Student: The target is a DUF504 domain-containing protein from Thermofilum sp.: MPSNPLRDLFNRILWDPSIDPSEIIVCYVSRGAPGDREEFYGAQILKVWSRGVDVNIGGKRKYVPFHRIILVKNVKKGKILFKSPRLV

The starting binder is a nanobody: QVQLVESGGGLVQAGGSLRLSCAASGSISILLWMGWYRQAPGKERELVAAILSNGDSTYYADSVKGRFTISRDNAKNTVYLQMNSLKPEDTAVYYCAAKAKIGVKEYWGQGTQVTVSS

Predicted structure:
Amino acid sequence: MPSNPLRDLFNRILWDPSIDPSEIIVCYVSRGAPGDREEFYGAQILKVWSRGVDVNIGGKRKYVPFHRIILVKNVKKGKILFKSPRLV
Amino acid sequence: QVQLVESGGGLVQAGGSLRLSCAASGSISILLWMGWYRQAPGKERELVAAILSNGDSTYYADSVKGRFTISRDNAKNTVYLQMNSLKPEDTAVYYCAAKAKIGVKEYWGQGTQVTVSS
């Protein structure tokens, strides 16, 4: 069974009750944003798809594909949960 | 502050169905998800199913996939667990639960007994 590490990670962030989703920050490539990067918190996730997530950003539903995700970290604990193997 | 009230438990023969309800009241806008845990005697409590309060994603434990369905009625702030093809192994106290968006705070109902006879 093929799995995507980001799909598994985001499902854990949502459903593992020991995880505080407000401590999880996700950085992704977003052309036009300052530095071509934007972020969202784990608590903003609306749906986990096989290859991306829907996120509530400013009251709007936005799809972020996994290939644009640079970094997932727990900012309170200082832990990196995912880092892109490529700097794209 | 959130209060959860579940209903719909009971005694049912194997192969039968039950529908659990959980109505939420209070500061419900702080919730990330609502769902159910279950605990059988001598076993650890397990998360059975959950649904995001403001999204479409659901969770199901492997032991209930294909048999249980969670759904939400936003107008009533109520979550439903449809339990089909029930087995004696599903016998447990089922607790409605909700998790906050911030922190690890969970809210709990009083529990409802589900007993599946062979």

Where do they meet?

Tutor: At a patch spanning target L14 and W15 in a helix, the loop from D16 to D20, and a strand from L46 to V48. Binder W33, A50, L52, S57 and Y59 surround target W15, while CDR2 meets the strand and CDR3 the loop. Numbering is sequential along each chain and follows no antibody scheme. All structures and binding outcomes here are computed predictions, not measurements.

Student: What does W to V at position 33, in CDR1, do?

Tutor: Predicted affinity falls sharply. The tryptophan lies against target W15 and hydrogen-bonds to the backbone of target L14. Valine is much smaller and has no side-chain donor, which may explain why no reliable pose emerges. The start remains the working design.

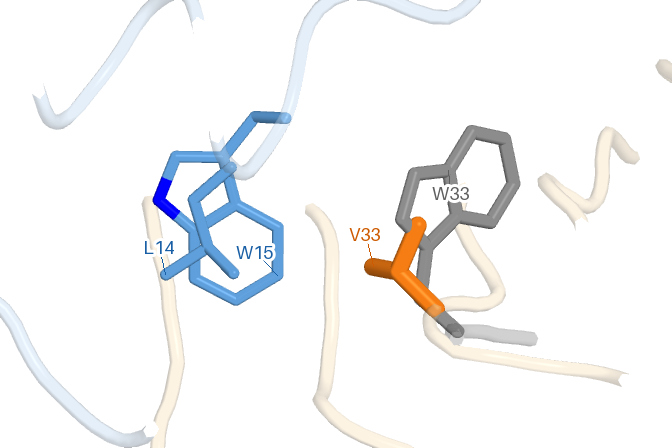
W to V at position 33, with the old side chain gray, the new one orange, and target L14 and W15 blue. The close-ups each come from a single predicted structure, whose polar contacts are dashed; the text counts only contacts that most of the models share.

Student: And G to N at position 55, in CDR2?

Tutor: That is predicted to diminish binding greatly. Glycine only grazes target L46, yet with asparagine the binder has no convincing placement. Perhaps the loop needs glycine's small size or backbone freedom.

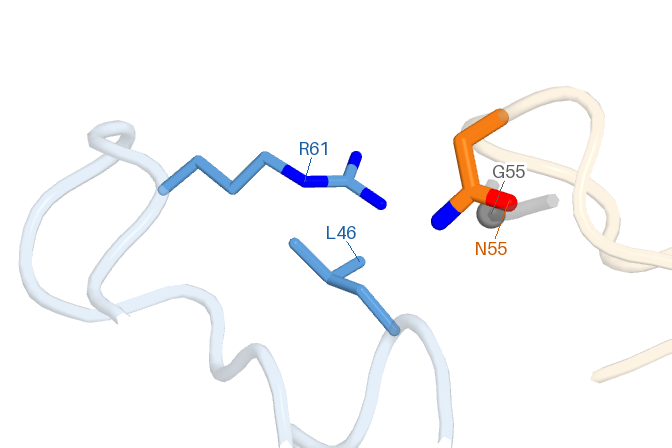
G to N at position 55, with target L46 and R61.

Student: What about S to D at position 57?

Tutor: Predicted affinity rises, and this becomes the working design. Aspartate keeps serine's contact with target W15 and its hydrogen bond to the target V48 backbone, and adds packing against target K47. A negative charge plausibly suits that lysine neighbor, although binder I102 loses touch with target S22.

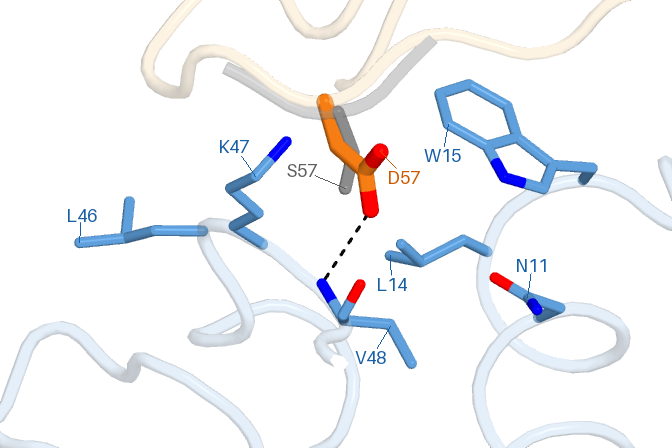
S to D at position 57, with target W15, K47 and V48.

Student: How about I to S at position 30 with L to F at position 32?

Tutor: The pair is predicted to boost binding, and both carry forward. Leucine only brushes target L14, P21 and A43, whereas the larger ring settles against these nonpolar residues. Binder D57 also gains contact with target L14 and a backbone hydrogen bond with target L46. Position 30 makes no steady contact either way, so phenylalanine seems the likelier contributor, though this design cannot separate them.

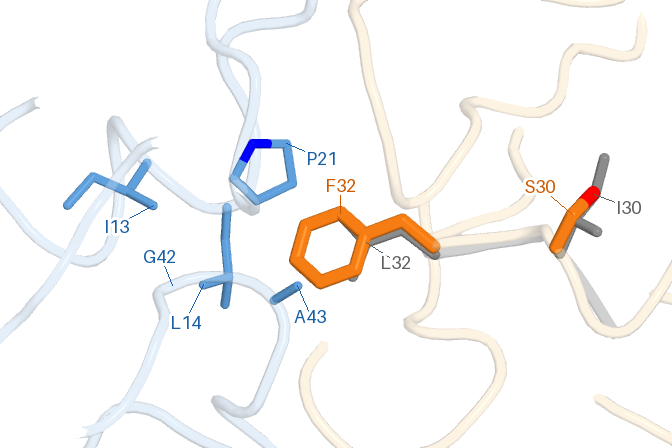
I to S at position 30 and L to F at position 32, with target L14, P21 and A43.

Student: In CDR3, what of V to T at position 104 with E to V at position 106?

Tutor: Predicted affinity rises, so both join the working design. The contacts do not explain it: position 104 still rests on target S18 and D20, and position 106 still skims target P17. Threonine may suit that polar loop, or losing a negative charge may help near its aspartates.

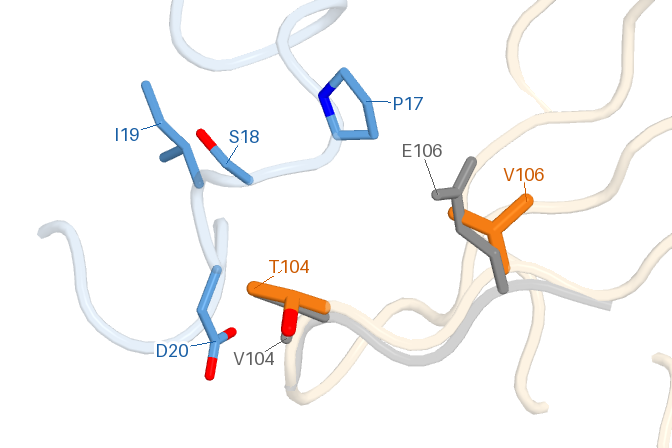
V to T at position 104 and E to V at position 106, with target P17, S18 and D20.

Student: And A to L at position 50 with L to V at position 52?

Tutor: Predicted affinity falls, and neither is kept. Position 50 still touches target W15, but the shorter valine no longer reaches target L46. Binder D56 and D57 also lose their backbone hydrogen bonds to that residue. Loosening this strand pairing probably outweighs a new contact between binder W33 and target P17.

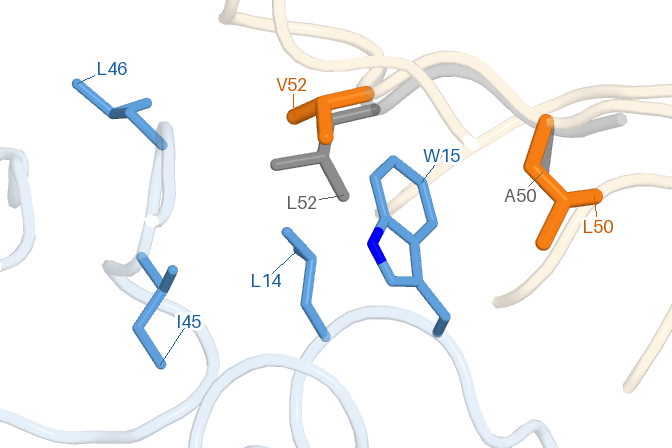
A to L at position 50 and L to V at position 52, with target L14, W15 and L46.

Student: What happens with F to I at position 32 and W to F at position 33?

Tutor: Together they are predicted to diminish binding severely. Isoleucine holds target P21 but gives up L14 and A43. Phenylalanine at 33 still meets target W15 but lacks the ring NH to bond with target L14, and binder D57 stops touching that leucine too. The combined retreat from target L14 is a likely cause.

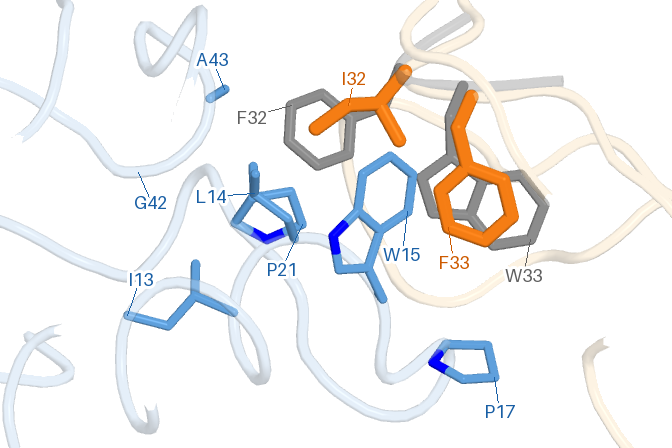
F to I at position 32 and W to F at position 33, with target L14, W15, P21 and A43.

Student: What about F to L at position 32 with T to V at position 104?

Tutor: Predicted affinity falls with these reversions. Leucine again hardly reaches target L14, P21 and A43, and binder D57 loses target L14. Valine adds contact with target I19, so the loss may lie mainly at position 32.

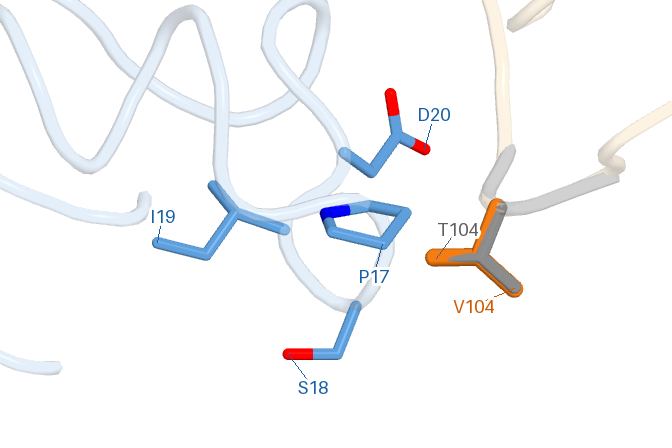
T to V at position 104, with target S18, I19 and D20.

Student: And A to V at position 50 with G to N at position 55?

Tutor: There is a large fall in predicted affinity. Alanine sits against target W15 and glycine near target L46, but the variant has no dependable pose. The asparagine alone is very costly in the starting design, so valine's share is unclear.

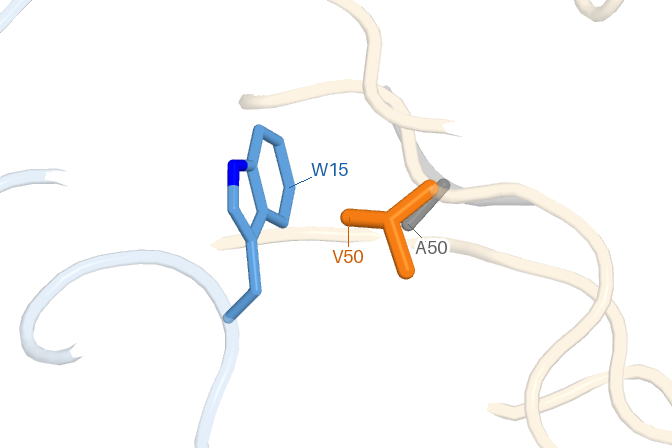
A to V at position 50, laid onto the working design's pose, with target W15.

Student: How does F to M at position 32 fare?

Tutor: It is predicted to diminish binding. Methionine reaches the same target residues, L14, P21 and A43, so lost partners are not the explanation. A rigid, flat ring may fit there better than a flexible chain.

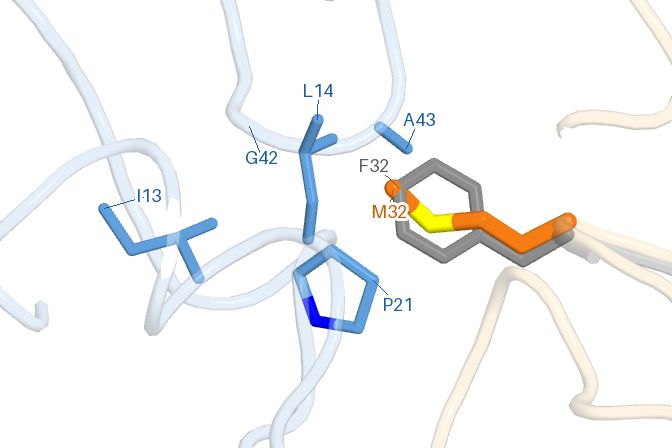
F to M at position 32, with target L14, P21 and A43.

Student: What of A to T at position 50 with Y to F at position 59?

Tutor: Predicted affinity falls steeply. Both original residues flank target W15, and after the substitutions no trustworthy pose remains. A branched, polar threonine might crowd that tryptophan, but this pair alone cannot show it.

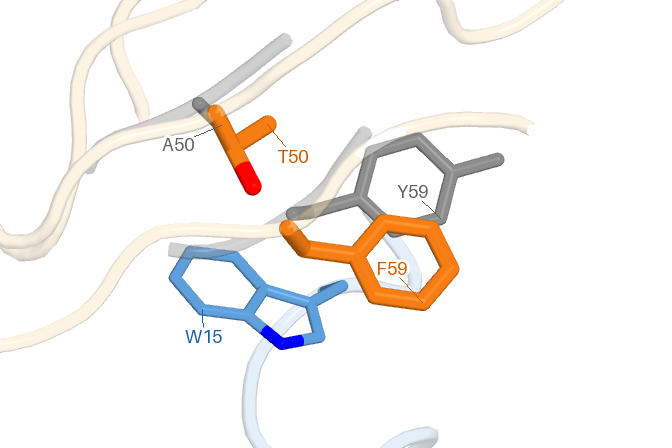
A to T at position 50 and Y to F at position 59, with target W15.

Student: And G to T at position 55 with T to Q at position 104?

Tutor: These are predicted to diminish binding greatly. The working design has glycine near target L46 and threonine on target S18 and D20; the variant cannot be placed with confidence. That fits a need for glycine at 55, though glutamine may contribute.

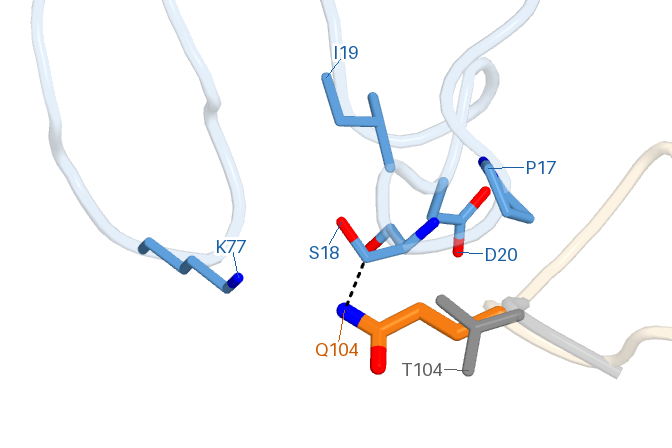
T to Q at position 104, with target S18, D20 and K77.

Student: What about Y to F at position 59 with V to I at position 106?

Tutor: Predicted affinity is about unchanged, and the working design stays. Phenylalanine preserves the contact with target W15, while isoleucine sits more fully against target P17. The tyrosine hydroxyl looks dispensable, which points toward threonine at 50 as the problem in the earlier pair.

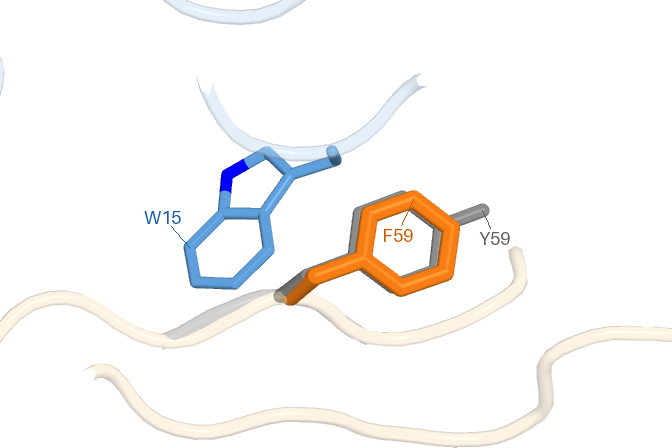
Y to F at position 59, with target W15.

Student: And G to K at position 103?

Tutor: Predicted affinity falls. The backbone hydrogen bond to target D20 survives and lysine gains no salt bridge, so the contacts offer no clear reason. Glycine may accommodate the loop's shape more easily.

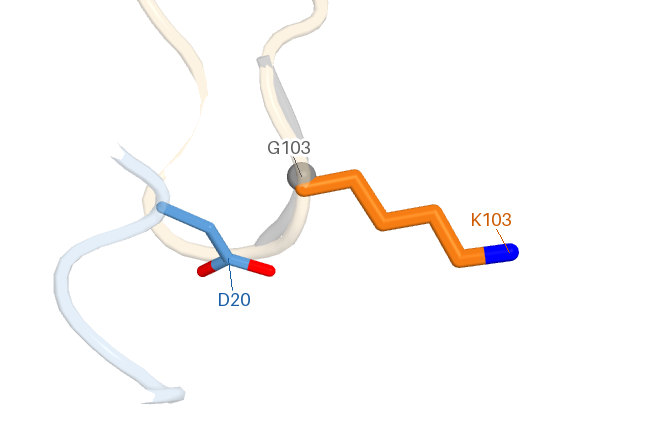
G to K at position 103, with target D20.

Student: How about Y to R at position 59 with K to R at position 99?

Tutor: The pair is predicted to diminish binding sharply. Position 59 still touches target W15, and arginine at 99 keeps lysine's contacts with target P17 and I19 while adding a hydrogen bond to the target D16 backbone. Those contacts do not account for the loss; replacing an aromatic ring with a charged chain at 59 might.

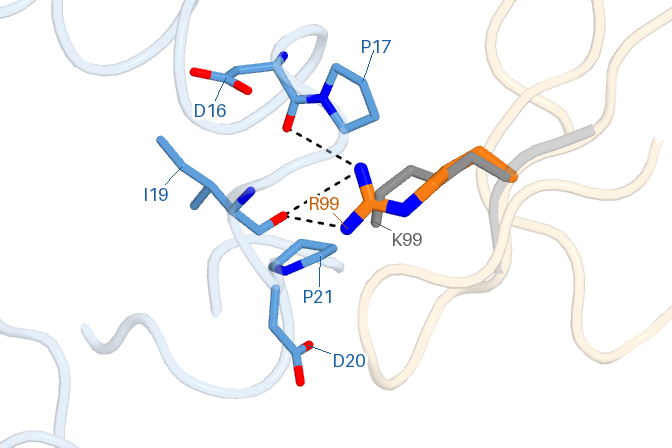
K to R at position 99, with target D16, P17 and I19.

Student: What does W to L at position 33 with K to G at position 101 do?

Tutor: Predicted affinity falls a long way, leaving no credible pose. The lysine only skirts target D20, P21, S22 and A43, whereas the tryptophan engages target L14 and W15. Losing tryptophan is the likelier cause, though glycine could also loosen CDR3.

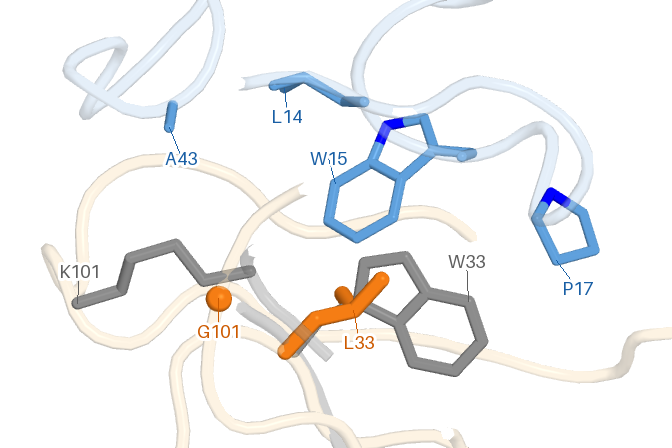
W to L at position 33 and K to G at position 101, laid onto the working design's pose, with target L14, W15, P17 and A43.

Student: And D to E at position 57 with K to M at position 99?

Tutor: They are predicted to diminish binding heavily, and the binder adopts a different pose. Position 57 leaves target W15 and the strand for a salt bridge with target R51, and position 99 trades target P17 and I19 for F82 and K83. Glutamate may be too long for the original site, and methionine cannot donate lysine's hydrogen bond; either could matter.

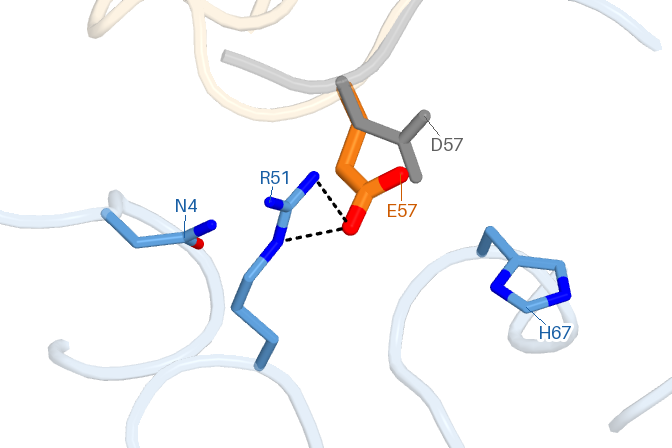
D to E at position 57, with the old binder laid onto the new pose beside target N4, R51 and H67.

Student: Which design is best overall?

Tutor: The one combining I to S at position 30, L to F at position 32, S to D at position 57, V to T at position 104 and E to V at position 106. Its predicted affinity is far above the start's, and its interface is confidently modelled: QVQLVESGGGLVQAGGSLRLSCAASGSISSLFWMGWYRQAPGKERELVAAILSNGDDTYYADSVKGRFTISRDNAKNTVYLQMNSLKPEDTAVYYCAAKAKIGTKVYWGQGTQVTVSS

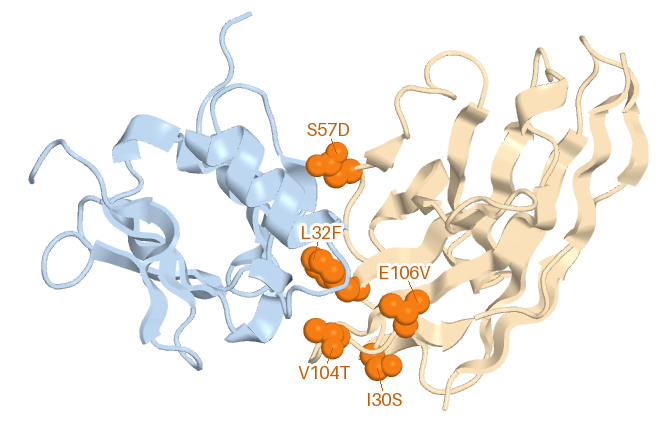
The final complex, with the target pale blue, the binder pale orange and side chains that differ from the start as orange spheres.

Student: So what does this target want from a binder?

Tutor: The predictions favor enclosing target L14 and W15, using tryptophan at binder position 33 for packing and a hydrogen bond, small alanine at 50, leucine at 52 and an aromatic ring at 59. Phenylalanine at 32 does best among the residues tried against target L14, P21 and A43.

Along the target strand, they favor binder D56 and D57 pairing with the L46 backbone, their acidic side chains near target R61 and K47. At the target loop, they favor binder K99 as a hydrogen-bond donor, with T104 and a nonpolar residue at 106, though these are only tested in paired substitutions.

They argue against shrinking binder W33, enlarging A50, replacing G55 or G103, or disturbing the strand pairing.